# Substitutions in an antibody Fv designed against PilT

Target, twitching motility protein PilT: MGIDTNVLLRMVLNDDAEQRVKALAFGEGLSAGAPGFVSLIVLVEFSWSLISRYRLPKEQMQAAIQRLLKIKTLLFEDFDAIVVALERSNSPQVDFADALIAEHNRNLGCSHTVTFDQRAAKSIASMELLA

Starting Fv: VH: QVQLVQSGAEVKKPGASVKVSCKASGYTFTSSDINWVRQATGQGLEWMGWMNPKDGSTGYAQKFQGRVTMTRNTSISTAYMELSSLRSEDTAVYYCAREPPLFNILSPDDLIVWGQGTTVTVSS VL: QSVLTQPPSVSAAPGQKVTISCSGSSSNIGALFVYWYQQLPGTAPKLLIYSNSKRPSGIPDRFSGSKSGTSATLGITGLQTGDEADYYCGTWDTSVPYADVFGGGTKLTVL

The predicted pose of the binder on its target:
Amino acid sequence: MGIDTNVLLRMVLNDDAEQRVKALAFGEGLSAGAPGFVSLIVLVEFSWSLISRYRLPKEQMQAAIQRLLKIKTLLFEDFDAIVVALERSNSPQVDFADALIAEHNRNLGCSHTVTFDQRAAKSIASMELLA
Amino acid sequence: QVQLVQSGAEVKKPGASVKVSCKASGYTFTSSDINWVRQATGQGLEWMGWMNPKDGSTGYAQKFQGRVTMTRNTSISTAYMELSSLRSEDTAVYYCAREPPLFNILSPDDLIVWGQGTTVTVSS
Amino acid sequence: QSVLTQPPSVSAAPGQKVTISCSGSSSNIGALFVYWYQQLPGTAPKLLIYSNSKRPSGIPDRFSGSKSGTSATLGITGLQTGDEADYYCGTWDTSVPYADVFGGGTKLTVL
Repeated sequence: MGIDTNVLLRMVLNDDAEQRVKALAFGEGLSAGAPGFVSLIVLVEFSWSLISRYRLPKEQMQAAIQRLLKIKTLLFEDFDAIVVALERSNSPQVDFADALIAEHNRNLGCSHTVTFDQRAAKSIASMELLA
Repeated sequence: QVQLVQSGAEVKKPGASVKVSCKASGYTFTSSDINWVRQATGQGLEWMGWMNPKDGSTGYAQKFQGRVTMTRNTSISTAYMELSSLRSEDTAVYYCAREPPLFNILSPDDLIVWGQGTTVTVSS
Repeated sequence: QSVLTQPPSVSAAPGQKVTISCSGSSSNIGALFVYWYQQLPGTAPKLLIYSNSKRPSGIPDRFSGSKSGTSATLGITGLQTGDEADYYCGTWDTSVPYADVFGGGTKLTVL
């Protein structure tokens, strides 16, 4: 069962009480036989929404992701890449989503990731600025 | 006021079993995992395993695999830990602890809660 | 042997500051948030710090936490005799599914 970004947002935020009740009830209904699936697309959008839209500190966004990872009824696309991205994003200059993109590409066999983002290229060893 | 109240102290002989209870109140019992942790006298904390009260699923530390059983009775909001084939090295205080609810992620007041501990003494 | 490494003891006089270290790895402290417990003699552990640096309600701000790389630090200022306790760091470890790991504990003596 796939989980959309807005469902995850309602689980962590108190911005819509009706939808939050529904999101929490959905989460409690998951099981080993009917797990929830969180794609990397959803997780990247989730992280950007928390930081950019809801203005949460990076540490709170990291806390939210860490807690989601511990939920035994959730399955994650490229779990190991998420763990690496959490650690790399402890550095203030490293964005979680950029670290996740780079690590996911590396896990798919890419030697590096090209970007126009100078900050990402400088802070993430496997990212290279496209000149 | 989330609260975990454990059963009383136990004295056992080597080879026996012990079953410690942990009664929960102040929250929805099925919404959070219960962990069991023990502490021998003068020693650190040792994680034994987790139990999900909703479906009864468990995960045990390798050291206790085959000797520990973690269960619950949801109708009375009570978790149980049973340890068999007791040895003198199993003498410890046994704690239950409730993890924060799985899907209430950013609540600052919904944190891990410990039971008061249950002393189990294993002696000849 | 504990997965997380703490010094076995620290001491300082009343009113002074002490720090307690906790060393781990990329699969635990490096990627994940650290919590700290205070355990007074004969009592259950009490949550002191969560999410690396946050205090639960009722914990005074003279207790602080931080994390750098694969190490975490608990700081205690304005030491009081009531602070004599064992202090444990803990976290989750992604290399062992769903396992909590703890430090070996640090005994704080207030002289």

The site was mostly helical, centred on PilT Ala63 to Lys70 and the loop that followed. Heavy CDR3 covered a hydrophobic patch including PilT Met11, Val12, Leu68 and Ile71, while acidic Fv residues paired with PilT Lys70 and Lys72. Light CDR1 reached from PilT Gln66 across to Glu87 and Asn90.

Residues are numbered sequentially along each chain, not by an antibody scheme. Each variant was made from and compared with the parent, the best design up to that point. All structures and binding changes came from computational prediction of each interface, not from measurement.

## Light Gly30Asn

The light Gly30Asn variant was predicted to bind PilT far less avidly than the parent. The backbone of this CDR1 glycine had hydrogen-bonded to PilT Asn90. With asparagine, the Fv could not be placed reliably, so there were no new contacts to explain the loss.

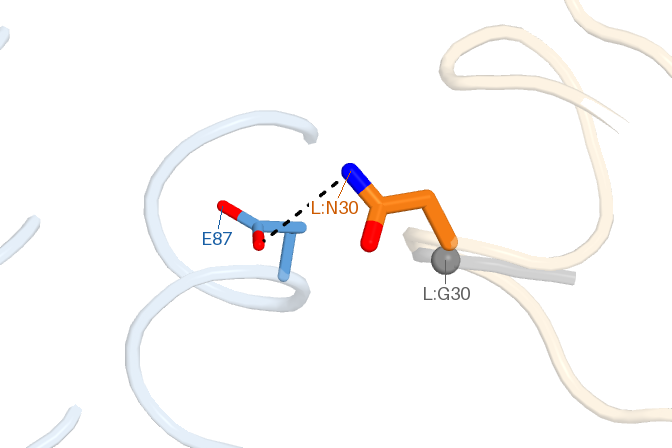
Light Gly30Asn near PilT Glu87, with the old residue gray, the new one orange and the target blue. These views use one predicted model apiece and draw its polar contacts as dashes; the description keeps to bonds found in a majority of the models.

## Heavy Phe103Trp

With heavy Phe103Trp swapped in, the modelled Fv ended up binding much like the parent, which was retained. Phenylalanine had rested against PilT Met11, Gly27 and Ile71, whereas tryptophan kept only Met11. The patch apparently accepted a larger aromatic ring without rewarding it.

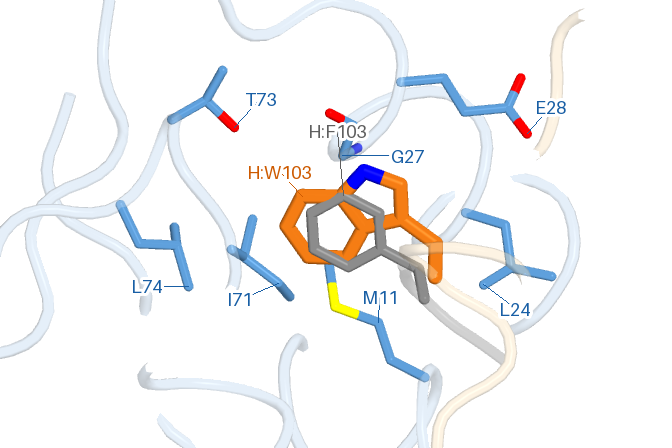
Heavy Phe103Trp among PilT Met11, Leu24, Gly27 and Ile71.

## Light Tyr98Arg

Against PilT, the light Tyr98Arg form was computed to perform on a par with the parent and was not kept. Tyrosine had lain against PilT Lys72, and arginine leaned on PilT Phe79 instead, perhaps an even trade.

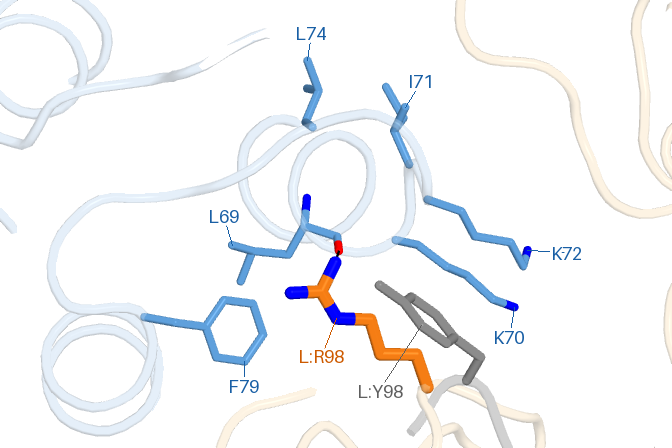
Light Tyr98Arg with PilT Lys70, Lys72 and Phe79.

## Light Gly30Tyr

When light Gly30Tyr was made, predicted binding fell sharply. Glycine had offered its backbone to PilT Asn90, but tyrosine gave no trustworthy bound structure. Together with the asparagine result, this suggested either little room for a side chain or a loop shape that depended on glycine.

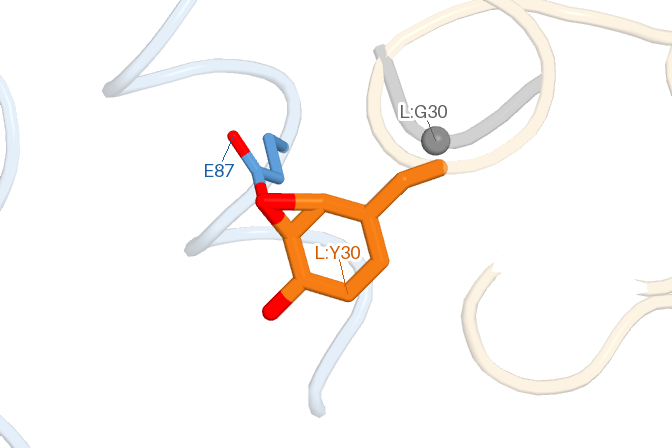
Light Gly30Tyr beside PilT Glu87.

## Light Phe33Tyr

The light Phe33Tyr variant was expected to bind about as well as the parent and was set aside. Tyrosine preserved the packing and backbone hydrogen bond with PilT Gln66 but gave up contact with PilT Glu59, Gln62 and Ala63. Elsewhere, heavy Phe103 picked up PilT Leu24. The ring's contacts beyond Gln66 may therefore have contributed little.

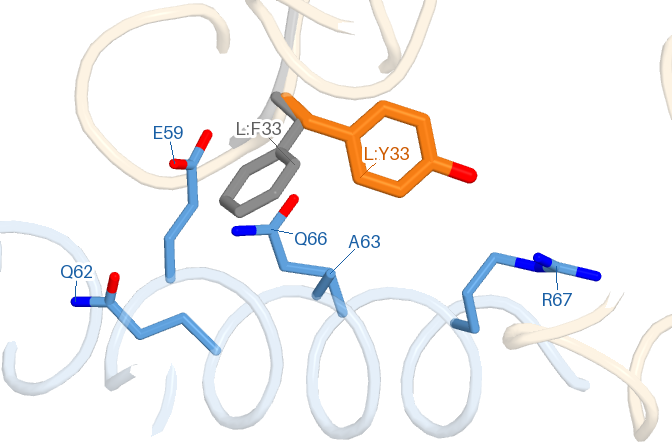
Light Phe33Tyr with PilT Glu59, Gln62, Ala63 and Gln66.

## Heavy Leu102Arg

Swapping in heavy Leu102Arg produced a far stronger predicted binder, which became the parent. Leucine had touched PilT Ile71, whereas arginine formed a salt bridge with PilT Glu28, which heavy Lys54 no longer contacted. Heavy Glu99 also gained a salt bridge to PilT Lys72, and heavy Phe103 and Leu106 reached PilT Glu28 and Ala64, respectively. A long, positive side chain probably suited this acidic rim of the hydrophobic patch, and the neighbouring adjustments may have added to the gain.

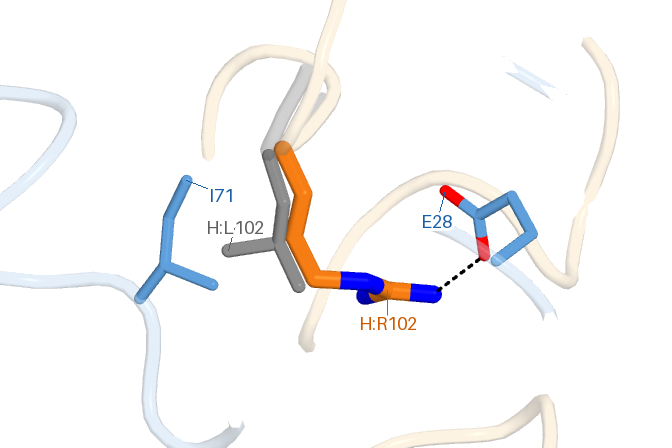
Heavy Leu102Arg with PilT Glu28 and Ile71.

## Heavy Leu106Thr

In the prediction, the heavy Leu106Thr form performed level with the parent and was not carried forward. Leucine had packed against PilT Val12 and Ala64. Threonine still touched Val12 and hydrogen-bonded to its backbone and to PilT Arg20, while heavy Ile105 gained a backbone hydrogen bond to PilT Met11. The new bonds may only have repaid the cost of stripping water from the polar groups.

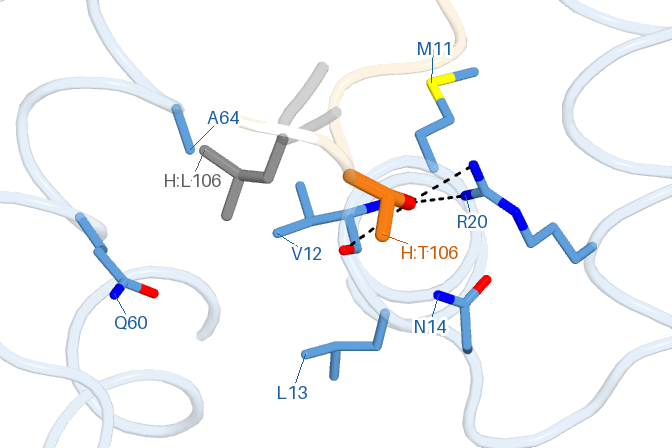
Heavy Leu106Thr with PilT Met11, Val12, Arg20 and Ala64.

## Light Leu32Gln

Making light Leu32Gln sent computed binding steeply down. Leucine had sat against PilT Gln66, but glutamine merely grazed PilT Phe79. Light Ser26 lost its hydrogen bond to PilT Glu87, and light Phe33 exchanged PilT Glu59 and Gln62 for Lys70. These scattered changes suggested that the hydrophobic leucine helped position light CDR1.

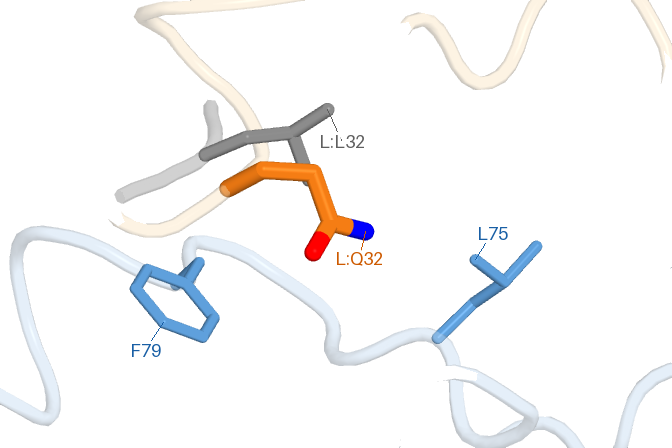
Light Leu32Gln near PilT Leu75 and Phe79, with the old Fv superimposed on the new pose.

## Heavy Thr30Val

The heavy Thr30Val variant was predicted to bind about as avidly as the parent, so threonine stayed. Both residues only brushed PilT Glu28, and exchanging a hydroxyl for a methyl presumably mattered little at the edge of the site.

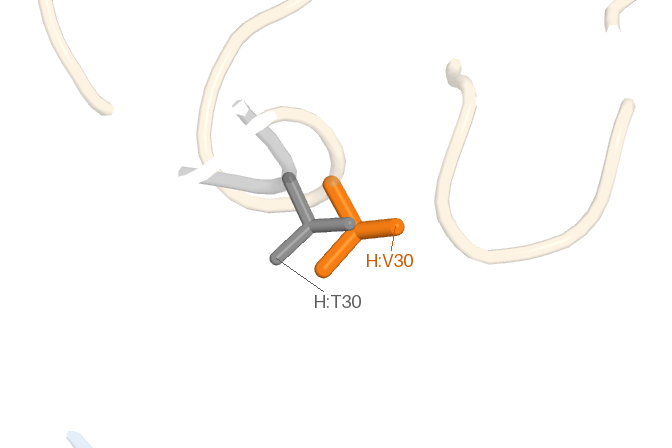
Heavy Thr30Val, with no PilT residue close enough to be drawn.

## Light Gly30Val

With light Gly30Val in place, the Fv ended up a weaker binder in the prediction. Valine kept the backbone hydrogen bond to PilT Asn90 and added packing against PilT Glu87. However, light Ser26 lost its hydrogen bond to that glutamate, and heavy Glu99 lost its salt bridge to PilT Lys70. The added packing seemingly did not make up for the disturbed polar contacts.

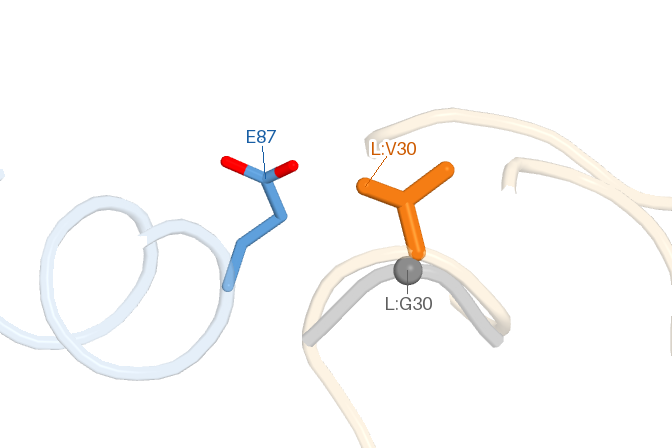
Light Gly30Val beside PilT Glu87.

## Heavy Arg102Tyr

Against PilT, the heavy Arg102Tyr form was modelled as performing worse than the parent. Tyrosine gave up the salt bridge to PilT Glu28 and settled on PilT Ile71, as leucine had. The contacts that heavy Glu99, Phe103 and Leu106 had gained with arginine also disappeared. This reversal pointed to charge pairing, more than bulk, as arginine's advantage.

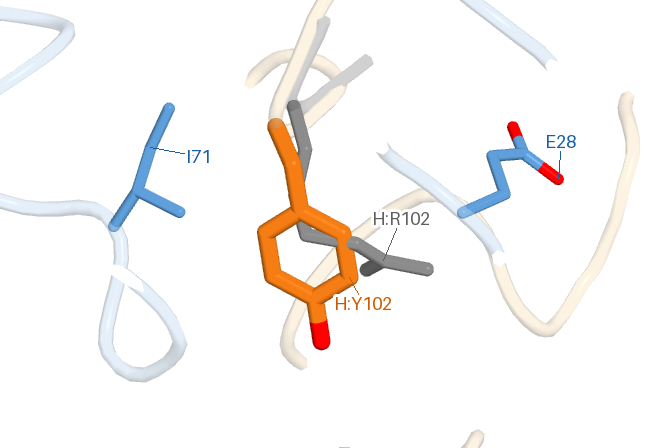
Heavy Arg102Tyr with PilT Glu28 and Ile71.

## Light Gly30Ile

When light Gly30Ile was introduced, expected binding went down. The backbone hydrogen bond to PilT Asn90 vanished, and isoleucine found no lasting contact of its own. As with valine, light Ala31 and Trp92 gained packing while light Ser26 lost its bond to PilT Glu87, again suggesting that a side chain here unsettled the loop.

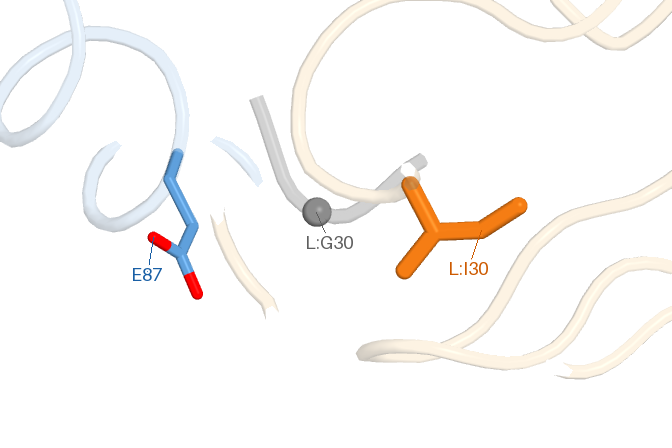
Light Gly30Ile beside PilT Glu87.

## Light Trp92Glu

The light Trp92Glu variant was computed to bind far less avidly than the parent. Tryptophan had covered PilT Leu69 and Lys70. Glutamate touched only the lysine, without forming a salt bridge, and the bond from light Ser26 to PilT Glu87 broke. A nearby opposite charge was apparently no replacement for a broad nonpolar surface.

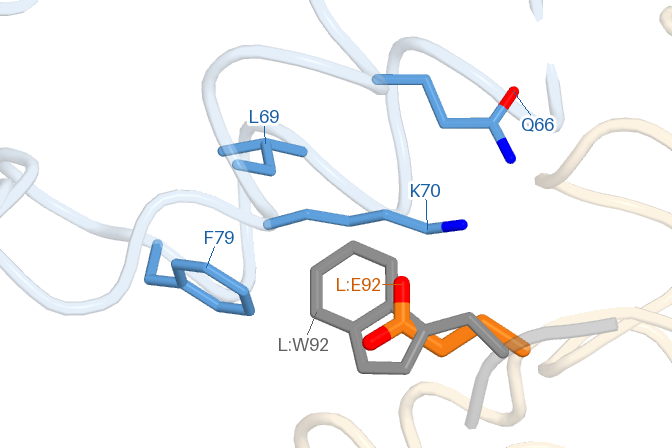
Light Trp92Glu with PilT Gln66, Leu69, Lys70 and Phe79.

## Light Phe33Asp

Swapping in light Phe33Asp gave a stronger predicted binder, which became the parent and still carried heavy Leu102Arg. Aspartate shed the ring's contacts with PilT Glu59, Gln62 and Ala63. It kept the packing and backbone hydrogen bond with PilT Gln66 and added a side-chain hydrogen bond to it. A short carboxylate probably complemented the glutamine amide better than phenylalanine or tyrosine had.

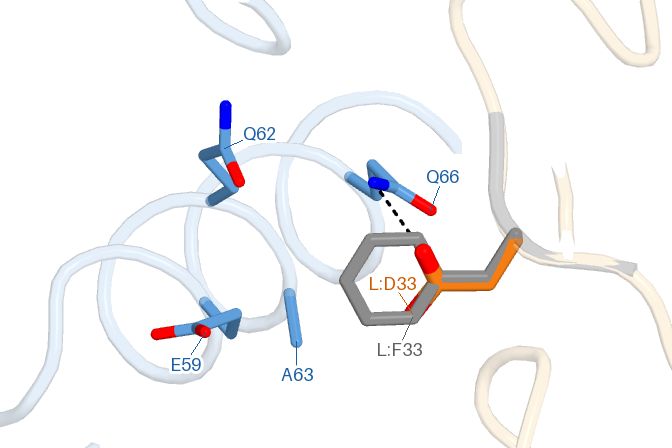
Light Phe33Asp with PilT Glu59, Gln62, Ala63 and Gln66.

## Light Leu32Asn

The light Leu32Asn form was predicted to perform far worse than the parent. Leucine's packing against PilT Gln66 dwindled to a glancing contact. Although the backbone of light Ala31 gained a hydrogen bond to that glutamine, light Asp33 lost its side-chain bond and packing there, and light Ser26 let go of PilT Glu87. As with light Leu32Gln, a polar amide seemed unable to brace the loop.

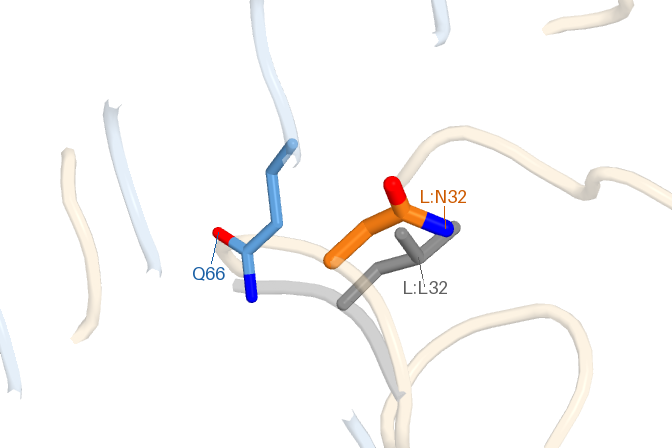
Light Leu32Asn beside PilT Gln66.

## Heavy Phe103Gln

Once heavy Phe103Gln was made, modelled binding dropped greatly. Phenylalanine had nestled among PilT Met11, Gly27, Glu28 and Ile71, whereas glutamine met only PilT Leu24. Since tryptophan had been tolerated, this surface probably needed a large hydrophobic side chain.

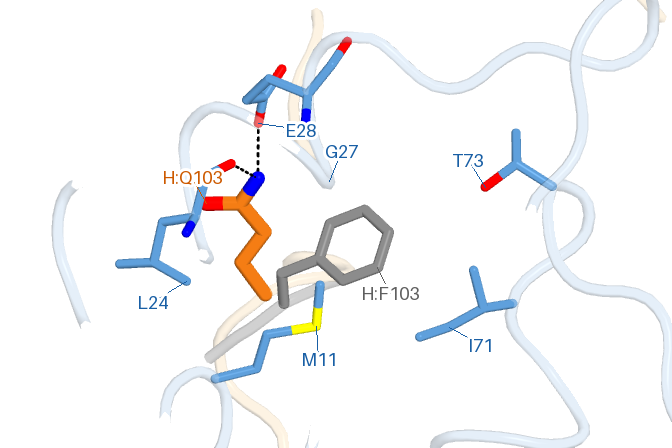
Heavy Phe103Gln among PilT Met11, Leu24, Gly27, Glu28 and Ile71.

## Heavy Leu102Arg + light Phe33Asp

The best design overall carried heavy Leu102Arg + light Phe33Asp. It was predicted to bind far better than the starting Fv, with a confidently modelled interface.

Final Fv: VH: QVQLVQSGAEVKKPGASVKVSCKASGYTFTSSDINWVRQATGQGLEWMGWMNPKDGSTGYAQKFQGRVTMTRNTSISTAYMELSSLRSEDTAVYYCAREPPRFNILSPDDLIVWGQGTTVTVSS VL: QSVLTQPPSVSAAPGQKVTISCSGSSSNIGALDVYWYQQLPGTAPKLLIYSNSKRPSGIPDRFSGSKSGTSATLGITGLQTGDEADYYCGTWDTSVPYADVFGGGTKLTVL

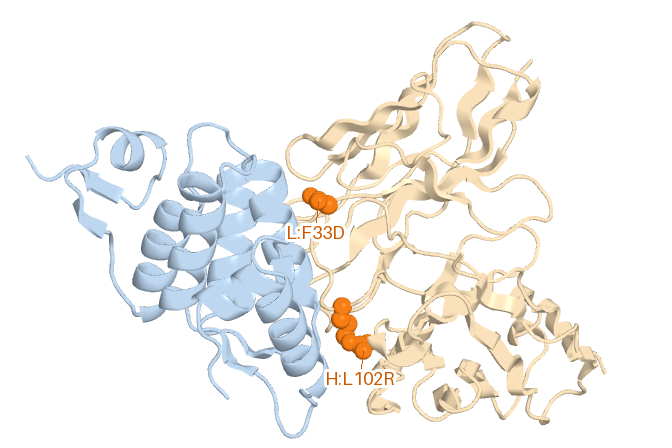
The whole final complex, with PilT pale blue, the Fv pale orange and the side chains from heavy Leu102Arg + light Phe33Asp as orange spheres.

## What the predictions favored against PilT

The predictions favored a hydrophobic core bordered by matched polar groups. Heavy Phe103 and Ile105 covered the patch around PilT Met11, and light Trp92 covered PilT Leu69 and Lys70. The gains came from a long, positive side chain at heavy 102 facing PilT Glu28 and a short hydrogen-bond acceptor at light 33 facing PilT Gln66. Heavy Asp33, heavy Glu99 and light Asp100 supplied acidic partners for PilT Lys70 and Lys72, although they, like heavy Ile105, were never varied.

The predictions also favored keeping glycine at light 30, leucine at light 32 and aromatic rings at heavy 103 and light 92. The substitutions to avoid were those that added a side chain at that glycine or put an amide or acid in place of those hydrophobic residues. Loss of the hydrogen bond between light Ser26 and PilT Glu87 repeatedly accompanied weaker predicted binding, and extra contacts alone did not ensure a gain.